Mutating an antibody Fv against a Solanum TF-B3 domain-containing protein

The target is a TF-B3 domain-containing protein from Solanum, possibly a single domain of it: MTTHSAHVQGHQMIKKTVTQFERSTKLLVLPFAIALEYVFRHLMKEMVQLVEKGNILCVQLWDVTDDNNHKNYENTYVVKMEPCEDYAIYCDDLFENCELSYGDEIEIYWDSNTNNFKFKLIN

The starting Fv, numbered sequentially along each chain, is: VH: QVQLVESGGGVVQPGRSLRLSCAASGFTFLIFTMHWVRQAPGKGLEWVAVIRPVLGTAYYADSVKGRFTISRDNSKNTLYLQMNSLRAEDTAVYYCAREQQGKGPSGPGMAIWGQGTMVTVSS VL: DIQMTQSPSTLSASVGDRVTITCRASQSVDDWLAWYQQKPGKAPKLLIYKASSLESGVPLRFSGSGSGTEFTLTISSLQPDDFATYYCQQYDDGYTFGQGTKVEIK

In silico complex, binder last:
Amino acid sequence: MTTHSAHVQGHQMIKKTVTQFERSTKLLVLPFAIALEYVFRHLMKEMVQLVEKGNILCVQLWDVTDDNNHKNYENTYVVKMEPCEDYAIYCDDLFENCELSYGDEIEIYWDSNTNNFKFKLIN
Amino acid sequence: QVQLVESGGGVVQPGRSLRLSCAASGFTFLIFTMHWVRQAPGKGLEWVAVIRPVLGTAYYADSVKGRFTISRDNSKNTLYLQMNSLRAEDTAVYYCAREQQGKGPSGPGMAIWGQGTMVTVSS
Amino acid sequence: DIQMTQSPSTLSASVGDRVTITCRASQSVDDWLAWYQQKPGKAPKLLIYKASSLESGVPLRFSGSGSGTEFTLTISSLQPDDFATYYCQQYDDGYTFGQGTKVEIK
């Protein structure tokens, strides 16, 4: 994992580099420790239980890369990646609309005030 | 619209093999847990196997462990059941099923079912 | 494996009757339990999940209750469309179905 979330201050941001697996599947992988600390801590217990049992959780994601043009993706899902303990965010429209490629640097966080993910393409 | 269509059933002799397919459409196949469930003529429902999203971790009923293999091809939106060393007691209608999409605290049931495909194992 | 036992195996009832079907688990499954309806020649239809949550599009006369080892499906006023076989299923550890309860016209 090329995730750097431990160095983000104040907003529990997850920094990572998009991998080839992520591009091909349109998944953004969240390592277990990062998912627990930065996302699941802010979700209802029952929602976490659903994901841990292999069900999907439908959420929203906002692309806030351009401060003047935020884009909402309502068909975003959190899924568990067994047998590893990692989780992932599935968002088809994000990958296509941002033309994400492997090697791209991104930031993601869960905004508990609006109950959605926020996404930013860095490069 | 969401649809599951099983195929590949037929009449086979004991000890032979058969592969069932389940074509999925109308939903993002990659992120859903999928099942095979069977029903012998005039009998109740029996769970056979489950496959988890993305990486395809599989679990089996004791009655089929070592003989059956569930798999998924996410690029073709297709679920498979490879049945080896078939026995007369494997005679049944085989259904594929998708778990419901979870929202909120409620857990998954098998909400979407195919029409079933008949497997008959006889001399 | 967790075993699921339904009672009764067969139930005769008239339209308008209150019907109660019981499902017992061999060990606690908390509330990880579903109920299905199946008519001859058709795939099962999910009615209740998480012991008591009604699936979308299922009539309000269906209700589920229970937790742990004892569960009940209730049809408050039986309708002609409700003559079918009903299955409980635990999904706490594995995915075990009960043997089914056939609801027939009296």

Nothing here is measured in the laboratory; every structure and every effect on binding is a computed prediction.

The first step is VH P53→F + VH S106→Y. P53, in CDR-H2, rests against target V79, while S106, in CDR-H3, only grazes target L50. The pair is best read as a large downgrade to predicted binding. No reliable pose emerges; either aromatic ring might crowd the interface, but their effects cannot be separated.

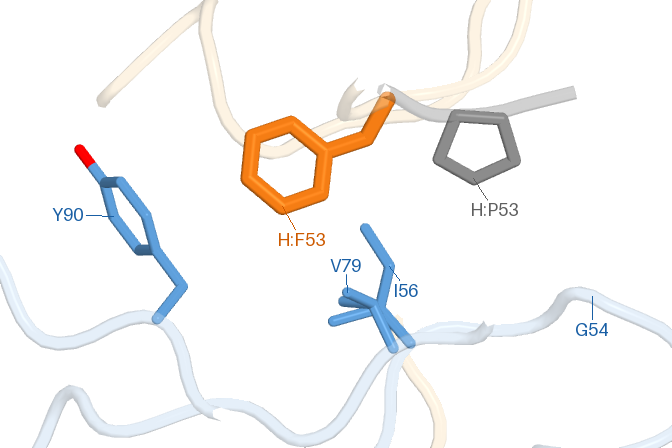
VH P53→F beside target G54, I56, V79 and Y90, with the old side chain gray, the new one orange and the target blue. Here and below, any dashes link polar atoms that lie close in one sampled model; the text goes by what most predictions agree on, which may be fewer bonds.

Next, VH P53→S alone alters the contact with target V79. Predicted engagement is reduced relative to the baseline. Serine merely brushes target V79 and K80, and although VH R52 gains a hydrogen bond to the backbone of target K53, VH L30 loses target L27. Proline probably supplies both a nonpolar surface and a useful constraint on the loop.

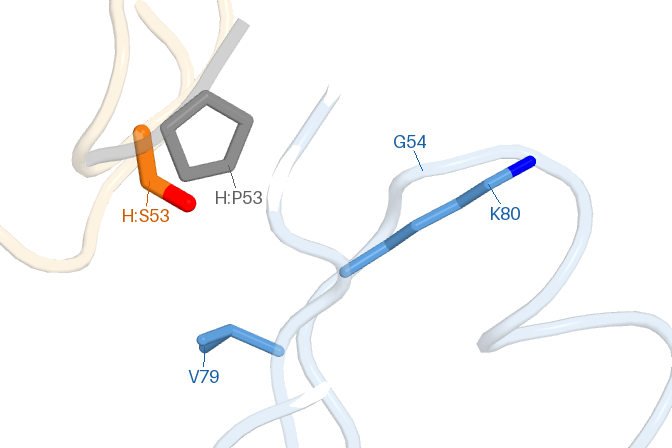
VH P53→S with target G54, V79 and K80.

VH P53→D + VH Y59→R replaces the same proline and a CDR-H2 tyrosine that skims target E82. The computed verdict is strongly detrimental, and the complex cannot be placed with confidence. Burying a carboxylate against valine would be costly, though the arginine may also contribute.

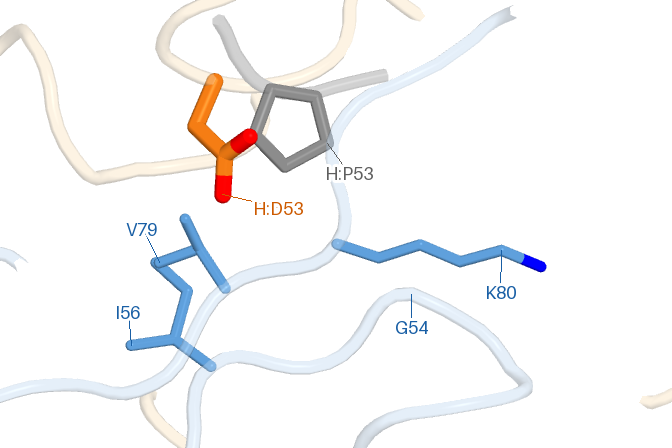
VH P53→D with target G54, I56, V79 and K80.

In VH G102→Y + VL W32→I, the CDR-H3 glycine has slight contact with target C58, and the CDR-L1 tryptophan lies against target K53. Predicted association is heavily disfavored relative to the baseline. Without a dependable pose, lost glycine flexibility and lost aromatic packing along the lysine are both plausible causes.

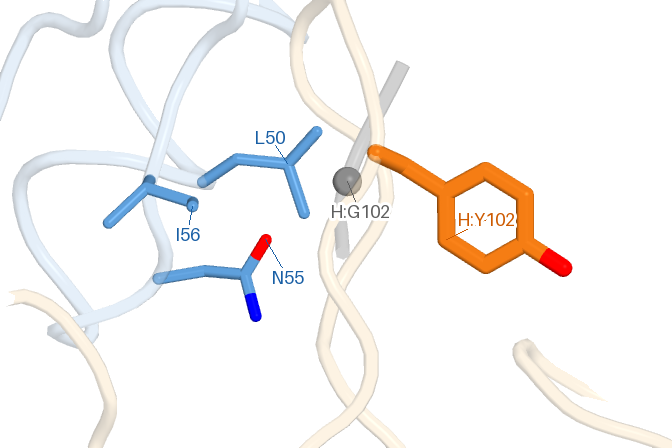
VH G102→Y laid onto the baseline pose, near target L50, N55 and I56.

VH L55→P changes the CDR-H2 leucine that covers the target loop at M81, E82 and P83. Predicted binding moves sharply downward, and no trustworthy arrangement is found. Proline has less reach than leucine and restricts the backbone, so it probably cannot cover this patch.

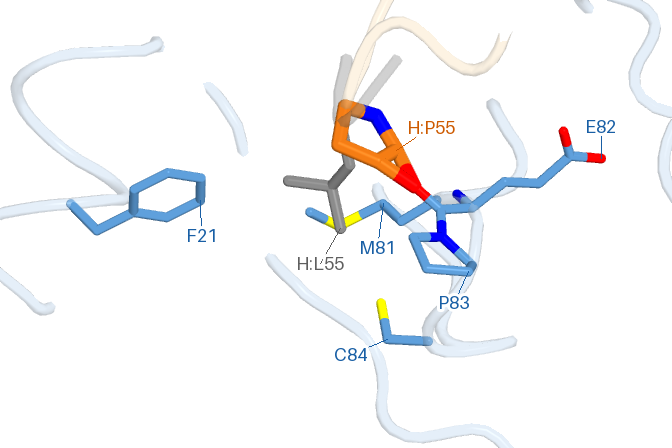
VH L55→P with target F21 and M81 through C84.

The following step, VH P53→D + VH L55→M, alters the contacts with target V79 and the M81–P83 loop together. It amounts to a severe downgrade in the model, with the pose unresolved. Methionine is a conservative replacement, so the aspartate is the likelier cause, although neither is tested alone.

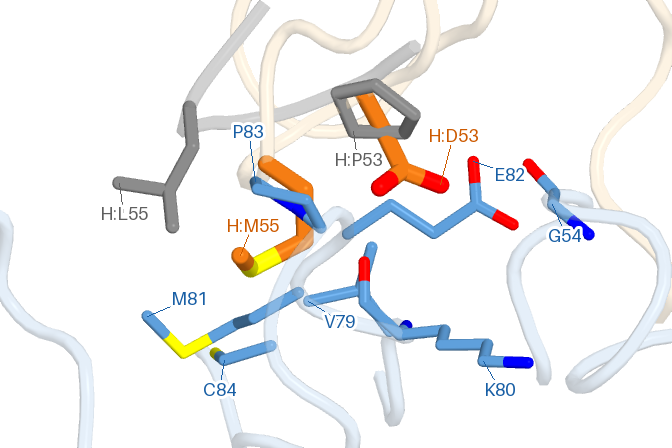
VH P53→D + VH L55→M laid onto the baseline pose, with target G54 and V79 through C84.

VH L30→S + VL D92→A involves both chains. L30, in CDR-H1, sits against target T25 and L27; D92, in CDR-L3, holds target K53 through a salt bridge and a backbone hydrogen bond. Modelled engagement falls far below the baseline, and no convincing complex forms. The pair removes a hydrophobic side chain and a complementary charge, and either loss could matter.

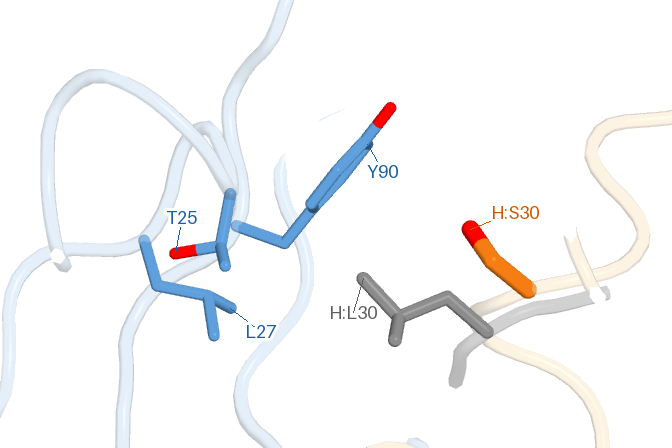
VH L30→S with target T25, L27 and Y90.

VH S106→L enlarges the serine at the fringe of target L50. The predicted verdict is inconsequential, and the baseline is kept. Leucine makes the same glancing contact, which suggests that this position lies too far out to benefit from added hydrophobicity.

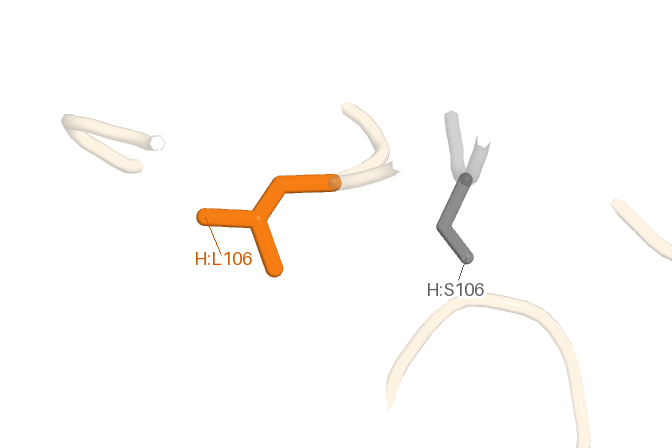
VH S106→L, with no target residue near enough to be drawn.

VH L30→R returns to the leucine that meets target T25 and L27. For this binder, predicted association is strongly disfavored, and its placement is uncertain. A long, charged side chain probably suits this largely nonpolar patch poorly.

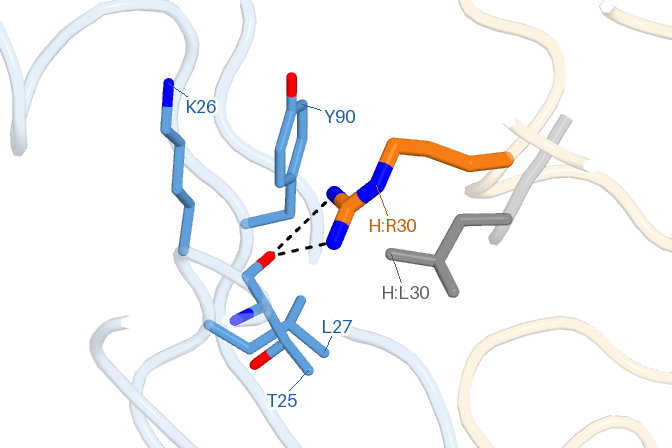
VH L30→R with target T25, K26, L27 and Y90.

VH Y59→K + VH S106→G replaces two residues in marginal contact with target E82 and L50, respectively. The predicted direction is downward. The lysine finds no stable partner, and the glycine still only grazes L50. VH G102 gains a backbone hydrogen bond with target I56, but VH L30 loses target L27 and VH P53 loses target V79. Peripheral mutations can apparently shift the central packing.

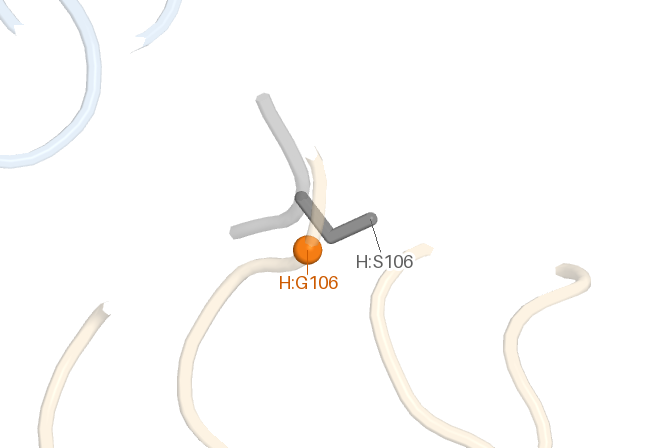
VH S106→G, with no target residue within drawing range.

VH L55→V + VL D92→P changes the leucine on target M81–P83 and the aspartate paired with target K53. The model treats this as a major downgrade and settles on no firm pose. Valine shortens the hydrophobic reach, while proline removes the charge and constrains the backbone; either might be responsible.

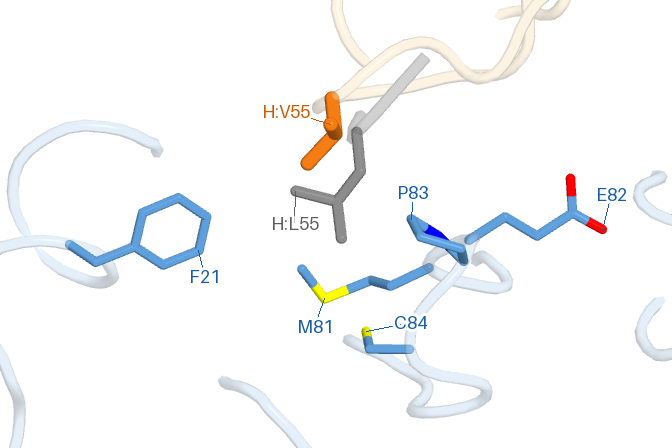
VH L55→V with target F21 and M81 through C84.

VH R52→A truncates a CDR-H2 arginine that lies along target E82 and forms a salt bridge with it. Engagement is predicted to be lower than in the baseline. Alanine scarcely reaches the glutamate, so the loss most likely reflects the missing charge pair and its accompanying packing.

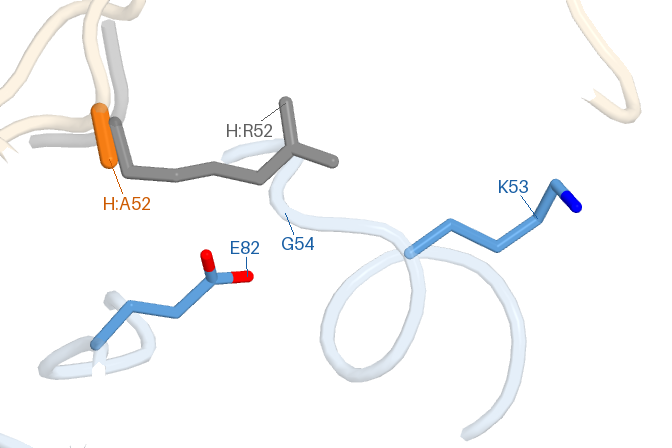
VH R52→A with target K53, G54 and E82.

In VH T33→W + VH Q100→F, the CDR-H1 threonine hydrogen-bonds to the backbone of target G54, whereas the CDR-H3 glutamine has no persistent target contact. The computed verdict is highly detrimental, with no credible pose. Tryptophan may be too large for so close an approach to the backbone, but the phenylalanine cannot be excluded as a cause.

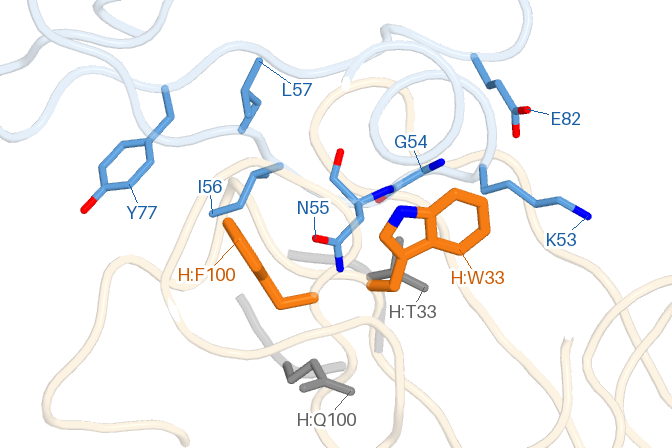
VH T33→W + VH Q100→F laid onto the baseline pose, with target K53 through L57, Y77 and E82.

VH P53→L + VH L55→H again replaces the residues facing target V79 and M81–P83. Predicted association is far less favorable than for the baseline, and the binding geometry is undetermined. Leucine may disturb the loop shape that proline sets, or histidine may be too polar for its patch.

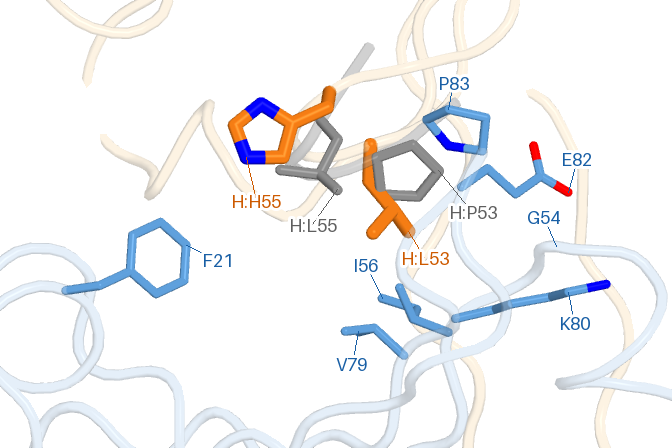
VH P53→L + VH L55→H with target F21, G54, I56, V79, K80, E82 and P83.

VH F32→L changes a CDR-H1 phenylalanine that leans on target I56. Predicted binding moves upward, and this variant becomes the baseline. Leucine keeps the same partner, so the contacts do not explain the gain; the smaller aliphatic side chain may simply fit more comfortably.

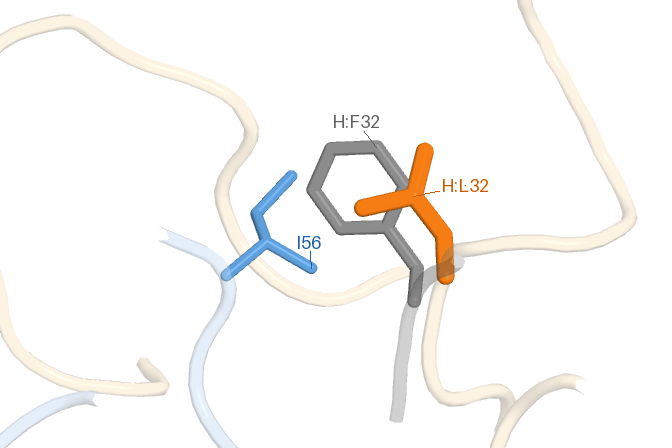
VH F32→L with target I56.

On that baseline comes VH T28→P + VH L55→F. T28, in CDR-H1, contacts target Y90, and L55 covers target M81–P83. The pair is a predicted upgrade and is carried forward. Proline retains Y90, although VH L30 loses a contact with that tyrosine. Phenylalanine keeps the leucine's partners and adds target F21 and C84. The broader nonpolar ring plausibly fills this patch better, but proline could also help by stiffening CDR-H1, and neither mutation can be credited alone.

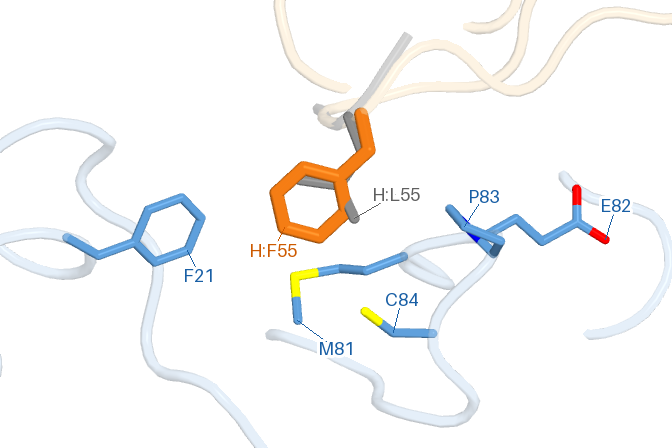
VH L55→F with target F21 and M81 through C84.

The best design overall thus carries VH T28→P + VH F32→L + VH L55→F. It has a confidently modelled interface and is predicted to bind far better than the starting Fv.

Its sequence is: VH: QVQLVESGGGVVQPGRSLRLSCAASGFPFLILTMHWVRQAPGKGLEWVAVIRPVFGTAYYADSVKGRFTISRDNSKNTLYLQMNSLRAEDTAVYYCAREQQGKGPSGPGMAIWGQGTMVTVSS VL: DIQMTQSPSTLSASVGDRVTITCRASQSVDDWLAWYQQKPGKAPKLLIYKASSLESGVPLRFSGSGSGTEFTLTISSLQPDDFATYYCQQYDDGYTFGQGTKVEIK

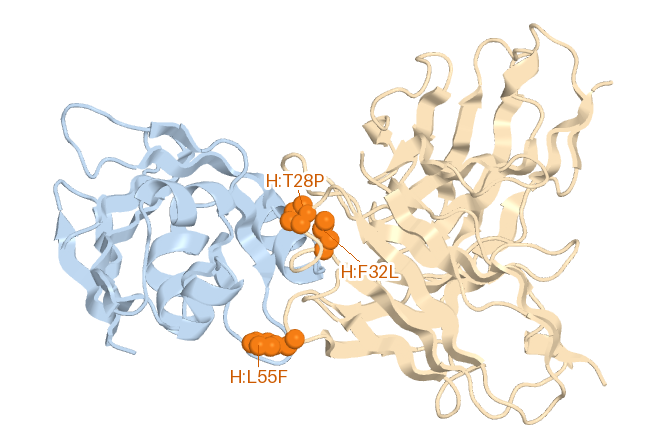
The whole final complex, with the target pale blue, the binder pale orange and the side chains that differ from the start as orange spheres.

Taken together, the predictions favor a nonpolar surface built from CDR-H1 and CDR-H2. VH P28, L30, I31 and P53 cover target T25 and the strand residues L27, Y77, V79 and Y90. Leucine is preferred to phenylalanine at VH 32, against target I56, while the best design uses phenylalanine at VH 55 to span target F21 and M81–C84.

Polar contacts accompany this packing. VH R52 pairs with target E82, and predicted binding weakens when it is truncated. The best design also pairs VL D92 with target K53 and VL K50 with target E46, places VL W32 against target Q49, L50 and K53, and hydrogen-bonds VH T33, T57 and Q101 to target G54, E82 and Y77, respectively. None of these further contacts is tested in isolation.

The predictions argue against arginine at VH 30, serine at VH 53 and proline at VH 55, and show no gain from leucine at VH 106. Every variant that replaces VH P53, VH T33, VL W32 or VL D92 fares worse, though mostly alongside a second mutation. What they favor is keeping the CDR-H2 proline and the charge pairs while adjusting the shapes of hydrophobic side chains already in contact with the target.